# Swapping side chains on a minibinder for methionine--tRNA ligase

The target is methionine--tRNA ligase.

Target sequence: MACGSLGYVTIGDFERLDIRVGRVVSVERVPRAKSLYRIKVDIGGGVIRQTIAGLVGHYAQEELQGKKVVFLANLKPKRFMGQVSEGMLLAAEAEGKVALLTIDRDVPEGSRVR

Starting minibinder: GPNAKYEVEEPFELNGKKMVLTLPAKSEKELDDKFYKVGDSLFLGYVIVDGIRYNLSDEEQDKMEKVLDRLEAKVEEAKNQ

Modelled complex:
Amino acid sequence: MACGSLGYVTIGDFERLDIRVGRVVSVERVPRAKSLYRIKVDIGGGVIRQTIAGLVGHYAQEELQGKKVVFLANLKPKRFMGQVSEGMLLAAEAEGKVALLTIDRDVPEGSRVR
Amino acid sequence: GPNAKYEVEEPFELNGKKMVLTLPAKSEKELDDKFYKVGDSLFLGYVIVDGIRYNLSDEEQDKMEKVLDRLEAKVEEAKNQ
């Protein structure tokens, strides 16, 4: 018997996700795309990860620069047109708006989300 | 459609099926917007053809790079006519 549209996950399923607090260190428009930024995120320990995110029109580059974000670090990497996506920013979406998750109390880059 | 100033088309194959990306546009701005939206979708791992979304495997996405290159060249050529 199914419960909800996506079914249940276990705590073990959730624990396989490497979710960290990160800080945006670079934001650039993606050539040949309308709505995409290439975003580099410091995820702690000097590790920089890159992601491609549809945030143009939702956030200005200066709003993103230096922002603390919630980053899924073990998403399967993708490479297309010389661009690499090595994870994803977590966000909520409602009624055409996109809102990035952040941290309400300050913790270092690299802090694990559990 | 029949009232478009531009009608850029790029044929390609997906899973052995012949498809065509079609960008009808009434202005250079609309043509560019449509091209960049194809770019968005390919970067996100899908393509829309005739209103239908096709999710792309990693291999299919890689193959679409040349399709996007050819489409871009045709868009630029059309704007220079």
């Amino acid at each position: 018997m199914a419960c909800g549209s996506l079914g249940y996950v276990t705590i073990g399923d959730f624990e396989r996700l490497d979710i960290r607090v990160g800080r945006v260190v670079s934001v650039e428009r993606v050539p040949r795309a309308k709505s995409l930024y290439r975003i580099k995120v410091d995820i702690g320990g000097g590790v920089i990860r890159q992601t491609i995110a549809g945030l143009v029109g939702h956030y200005a580059q200066e709003e993103l620069q230096g922002k603390k974000v919630v980053f899924l670090a073990n998403l399967k990497p993708k490479r297309f047109m010389g661009q690499v996506s090595e994870g994803m920013l977590l966000a909520a979406e409602a009624e055409g708006k996109v809102a990035l998750l952040t941290i309400d109390r300050d913790v270092p880059e690299g802090s694990r989300v559990r | 459609g029949p009232n478009a100033k531009y009608e850029v088309e790029e044929p390609f194959e997906l899973n052995g099926k012949k498809m065509v990306l079609t960008l009808p546009a009434k202005s250079e701005k609309e043509l560019d917007d449509k091209f960049y939206k194809v770019g968005d979708s390919l970067f996100l791992g899908y393509v829309i053809v005739d209103g239908i979304r096709y999710n792309l495997s990693d291999e299919e996405q890689d193959k679409m790079e040349k399709v996007l290159d050819r489409l871009e060249a045709k868009v630029e050529e059309a704007k220079n006519q």

Every structure and outcome here comes from prediction, and none has been measured.

## Trial 1: N80A

This swap ranks level with the starting design, which remains the baseline. Binder position 80 lies on helix 2, and neither asparagine nor alanine makes steady contact with the target from there, so the interface probably has little to gain or lose.

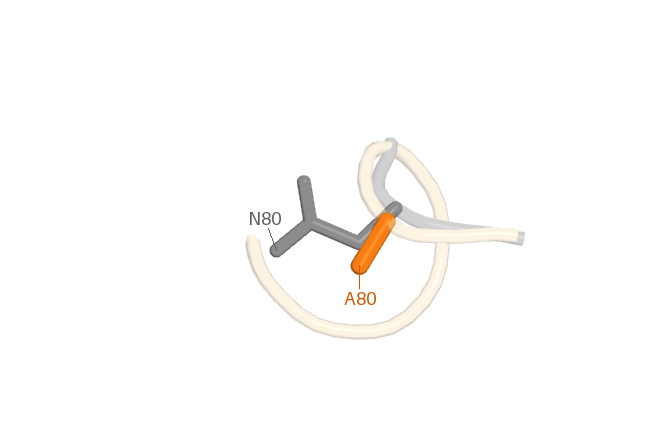
N80A, with the old side chain in gray and the new one in orange; target residues, blue in close-ups, are too distant to appear. The close-ups each come from a single predicted structure, whose polar contacts are dashed; the discussion ignores those that don't recur across predictions.

## Trial 2: L68F

The modelled interface improves greatly. On binder helix 2, L68 rests against the target's R32 and M81, and its backbone hydrogen-bonds to R32. Phenylalanine gives up that bond but keeps both neighbors. Its broad ring may fit better against the flexible methionine and the flat end of the arginine. The binder also gains two links to target K78, a backbone hydrogen bond from D58 and a salt bridge from D62. L68F joins the baseline.

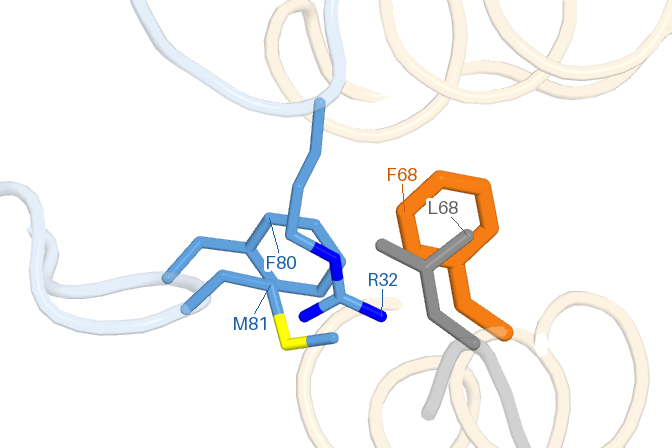
L68F beside target residues R32, F80 and M81.

## Trial 3: E65R

The swap is predicted to be harmless, but brings no gain and is not kept. E65, on binder helix 2, lies against target F80 and M81 and hydrogen-bonds to the M81 backbone. Arginine retains only the packing with M81, and the binder's D58, Q61 and D62 lose touch with target K78. These contacts appear dispensable in this design.

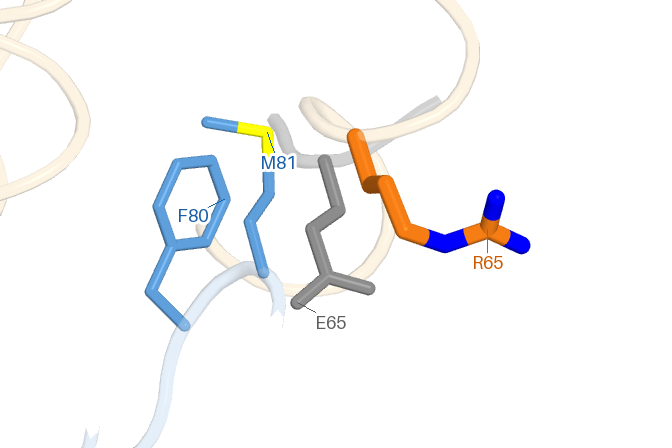
E65R with target residues F80 and M81.

## Trial 4: F68Q

Glutamine makes a far poorer predicted binder. It still meets target R32 but loses M81, and contacts rearrange elsewhere: binder F43 trades target A33 for I52, while binder D58 lets go of target K76 and K78. A polar amide is probably a poor substitute for a ring beside the greasy methionine. F68 stays.

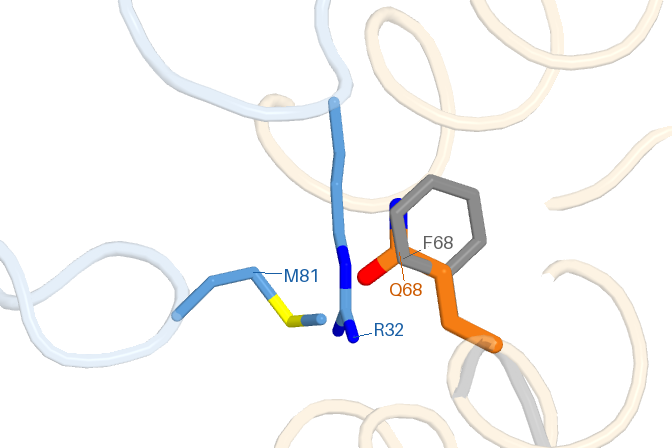
F68Q near target R32 and M81, with the old binder laid onto the new pose.

## Trial 5: L44Y/Q61T

The pair ranks lower than the baseline. On binder helix 1, tyrosine keeps L44's contact with target L36 and adds a hydrogen bond to the backbone of target G54. On helix 2, Q61 touches target K78 and F80, whereas the shorter threonine reaches only F80. The links from binder D58 and D62 to K78 also disappear. Either swap could be responsible, and the added hydrogen bond does not rescue the pair.

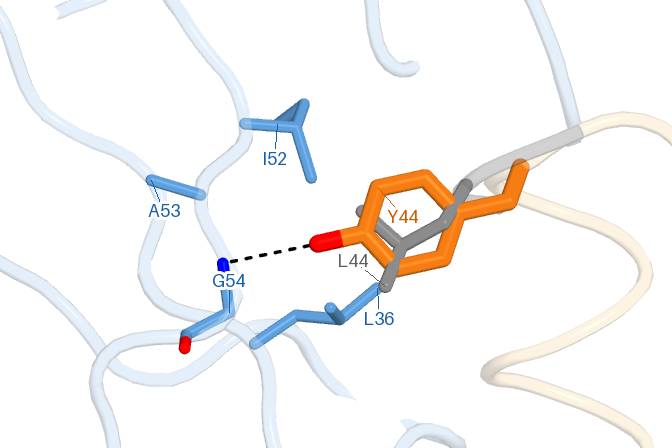
L44Y among target residues L36, I52, A53 and G54.

## Trial 6: D40V

By the model, this variant is much less likely to bind. D40, on binder helix 1, nestles against the target loop at K34, S35 and L36, hydrogen-bonding to the backbone of K34 and S35 and to the S35 side chain. Valine's side chain can make none of these bonds. The variant cannot be placed reliably on the target, which suggests that the aspartate is an anchor.

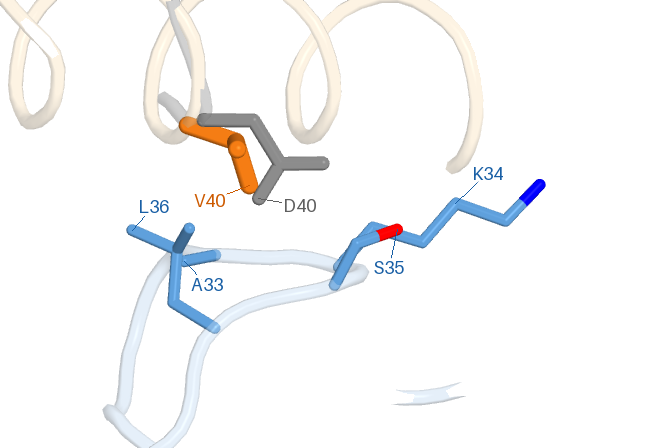
D40V laid onto the earlier design's pose, beside target A33, K34, S35 and L36.

## Trial 7: E65G

The ranking hardly moves, and the baseline keeps E65. Glycine only grazes target F80 and M81, without glutamate's hydrogen bond, and binder D58 and D62 again lose their links to target K78. Since the whole side chain can go, it seems to contribute little at this stage.

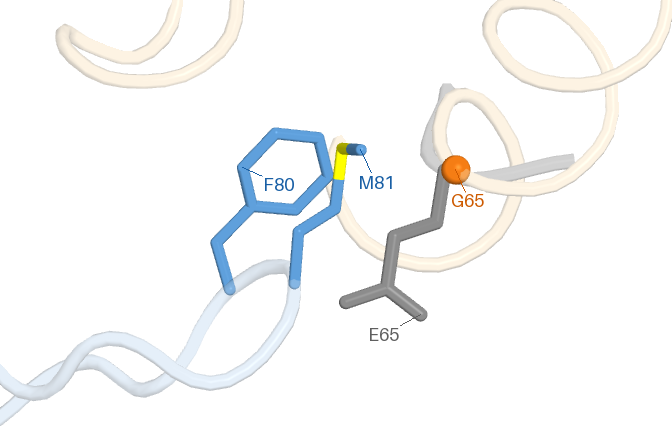
E65G next to target F80 and M81.

## Trial 8: D40A

The modelled interface deteriorates. Alanine touches target L36 but makes none of aspartate's hydrogen bonds to K34 and S35. Nearby on helix 1, binder D33 and K37 lose target K34, and binder Y36 loses target A33. D40 may therefore help hold this whole stretch of helix against the loop.

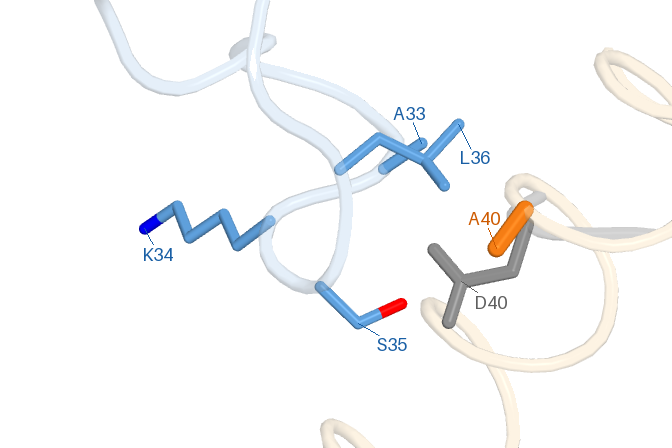
D40A facing target A33, K34, S35 and L36.

## Trial 9: L44Q/E65F

Together these swaps are predicted to be harmful. Binder Q44 still touches target L36, while F65 keeps target M81 but loses the backbone hydrogen bond and the contact with F80. A salt bridge forms between binder D62 and target R79, but binder L42, F43 and D58 lose target F80, Q83 and K76, respectively. Both pairs that replace L44 rank lower, hinting that leucine suits the spot, though neither isolates it.

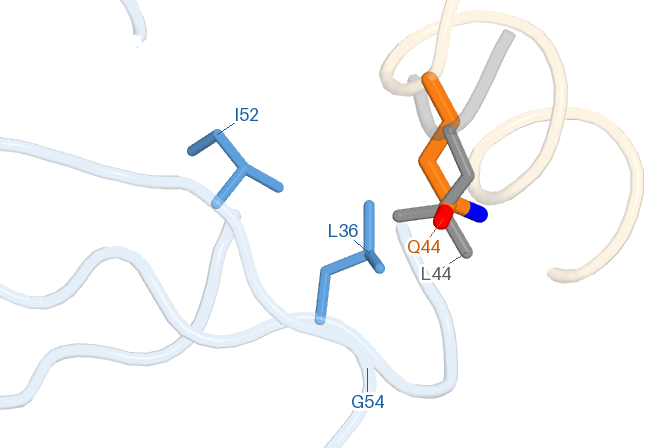
L44Q with target L36, I52 and G54.

## Trial 10: Y36L/K37R

This pair gives a better predicted binder, and both helix 1 swaps enter the baseline. Leucine at binder position 36 covers the same target residues as tyrosine did: R32, A33 and K34. Arginine at 37 only brushes target K34, where lysine had packed against it. The contacts do not explain the gain, and neither swap can take the credit alone.

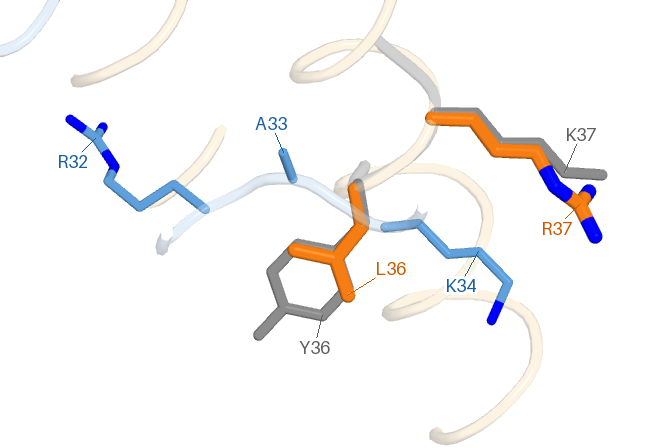
Y36L/K37R alongside target R32, A33 and K34.

## Trial 11: D40W

Tryptophan ranks far lower than the new baseline, and no trustworthy bound arrangement emerges. Its bulky ring cannot reproduce the hydrogen bonds from binder D40 to target K34 and S35, and it is probably too large for the space beside that loop.

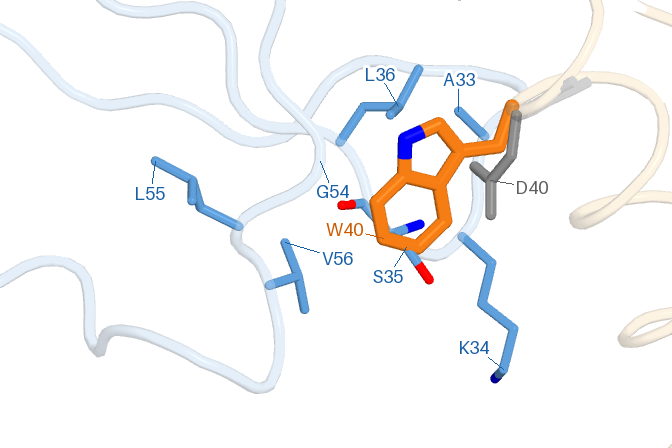
D40W laid onto the earlier design's pose, with target A33 to L36 and G54 to V56.

## Trial 12: F68L

Going back to leucine makes binding less likely, by the model. Both side chains touch target R32 and M81, and the variant even adds hydrogen bonds from binder L36 to target K34, through their backbones, and from binder Q61 to target K78. Together with trial 2, this suggests that the ring's advantage lies in how well it fits those same neighbors. F68 is retained.

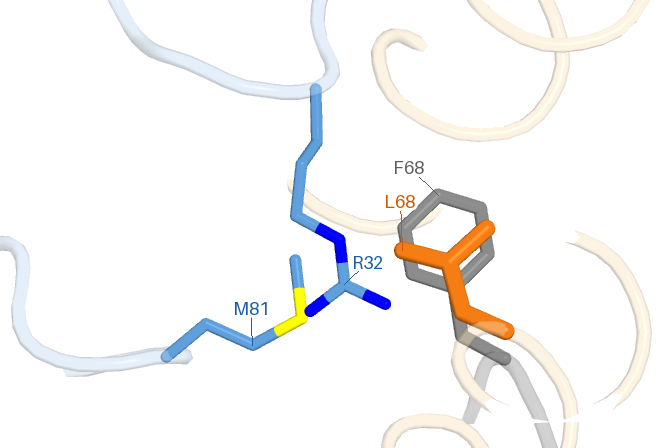
F68L against target R32 and M81.

## Trial 13: L36F/D40E

The modelled interface deteriorates sharply, and the binder shifts on the target. Binder residue 36 leaves target R32, A33 and K34 for S35. E40 bonds to the backbone of target G54 in place of K34 and S35, and binder L44 loses target L36. Glutamate keeps aspartate's charge, so its extra length may spoil the geometry, although the phenylalanine could also drive the shift.

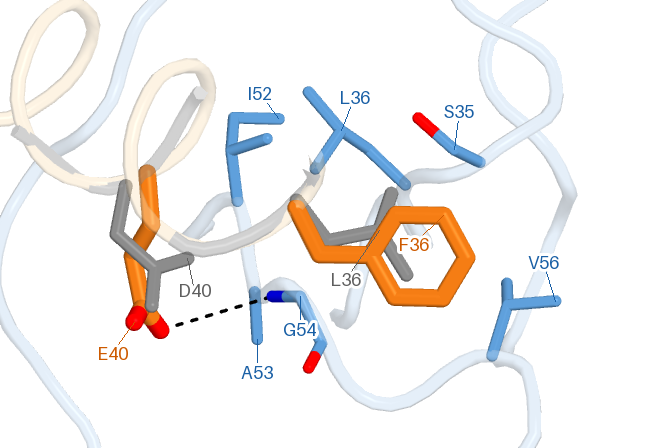
L36F/D40E near target S35, L36 and G54, with the old binder laid onto the new pose.

## Trial 14: Q61L

This swap is predicted to be helpful and is carried into the baseline. Both glutamine and leucine at this helix 2 position lean on target F80, but leucine offers the aromatic ring a fully nonpolar partner. Packing also spreads elsewhere: binder F43 reaches target R32, L44 reaches target I52, and F68 reaches target F80. The hydrophobic patch may be settling together more closely.

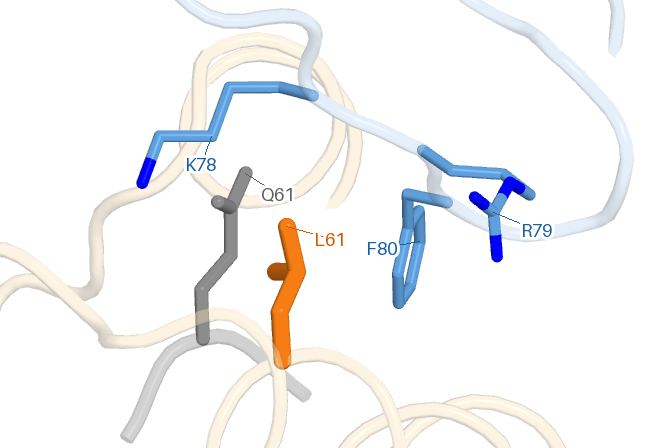
Q61L beside target K78, R79 and F80.

## Trial 15: D40L

The result is a much poorer predicted binder. Leucine lacks D40's hydrogen bonds and, in a shifted pose, sits against target L36, A53 and G54. Binder R37 finds a salt bridge with target E93, but binder D33 loses target K34 and binder L36 loses target R32 and A33. Nonpolar packing apparently cannot replace the polar anchor.

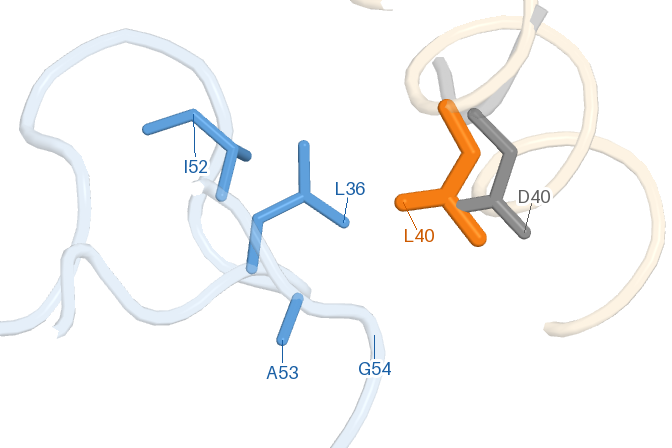
D40L with target L36, I52, A53 and G54, the old binder laid onto the new pose.

## Trial 16: D33E

The prediction is essentially unchanged, so D33 stays. On binder helix 1, glutamate preserves the salt bridge to target K34 while losing aspartate's packing against it. A flexible lysine can presumably meet an acid of either length.

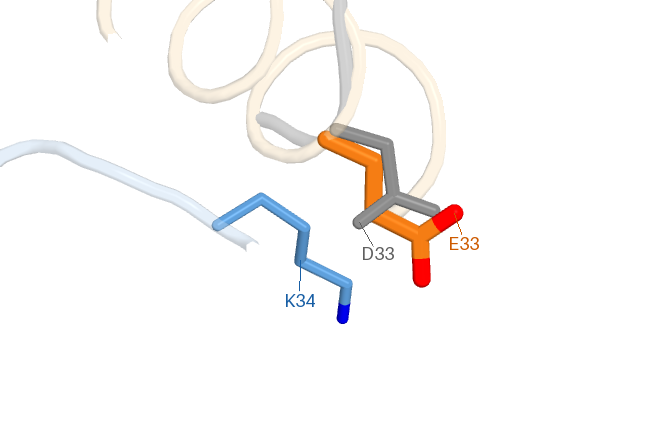
D33E and target K34.

## Trial 17: E65K

Lysine ranks far lower. It touches target M81 but loses glutamate's contact with F80 and its hydrogen bond to the M81 backbone. Arginine lost the same contacts at no cost, and glycine was tolerated too, so neither those losses nor positive charge alone explains the drop. Those trials used an earlier baseline, which may matter, but the cause is unclear.

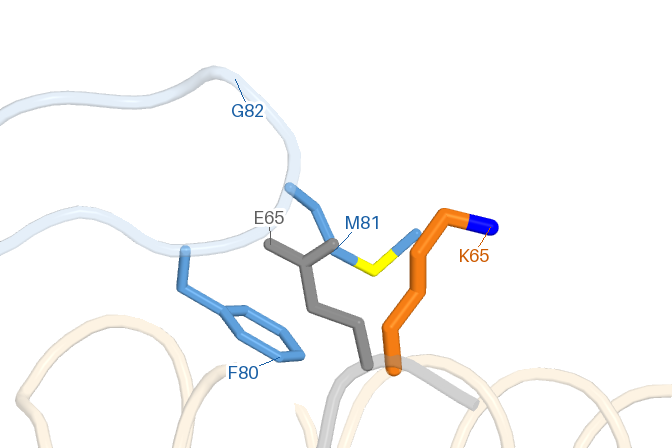
E65K near target F80, M81 and G82.

## Trial 18: L36E

The swap comes out about neutral and is not adopted. Glutamate at binder position 36 keeps leucine's contacts with target A33 and K34, loses R32, and gains a backbone-to-backbone hydrogen bond with K34. This position does not seem to require a hydrophobic side chain.

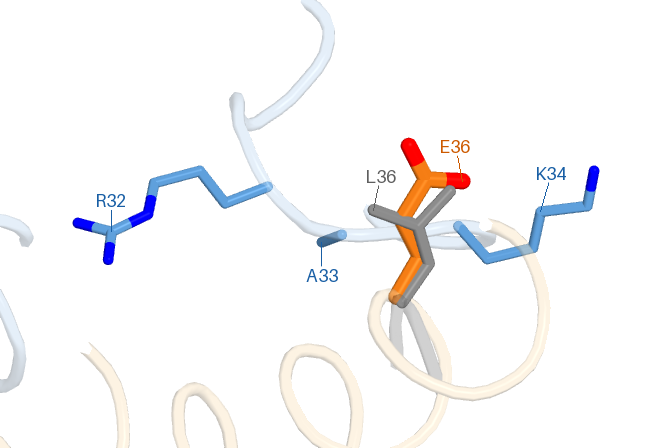
L36E alongside target R32, A33 and K34.

## The final design: Y36L/K37R/Q61L/L68F

The best design is the baseline from trial 14, a far better predicted binder than the start.

Final sequence: GPNAKYEVEEPFELNGKKMVLTLPAKSEKELDDKFLRVGDSLFLGYVIVDGIRYNLSDEELDKMEKVFDRLEAKVEEAKNQ

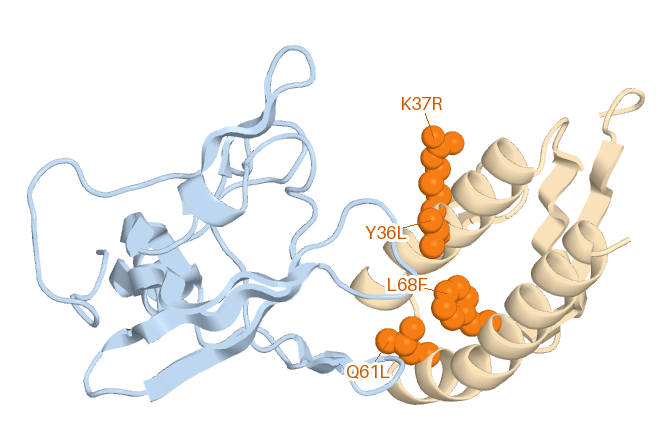
The final complex, with the target in pale blue, the binder in pale orange and the Y36L, K37R, Q61L and L68F side chains as orange spheres.

## What this target wants from a binder

On helix 1, the predictions favor aspartate at binder position 40, hydrogen-bonded to the target loop at K34 and S35. Alanine, valine, leucine and tryptophan all rank lower, as does glutamate when paired with L36F. Nearby, either acid at binder position 33 can pair with target K34. L36 and R37 on the binder are favored as a pair, though position 36 also accepts glutamate.

Around target F80 and M81, the predictions favor nonpolar partners on helix 2: leucine at 61 and phenylalanine at 68, whose ring also meets target R32. Binder L42, F43 and L44 extend the packing, and binder D69 and E72 form salt bridges with R32. Of these five, only L44 is ever swapped, and never alone, so the case for them rests mostly on modelled contacts.

The changes to avoid, by the model, are replacing binder D40, trading F68 for leucine or glutamine, and putting lysine at 65 in the final design, even though that position tolerates arginine and glycine in an earlier one.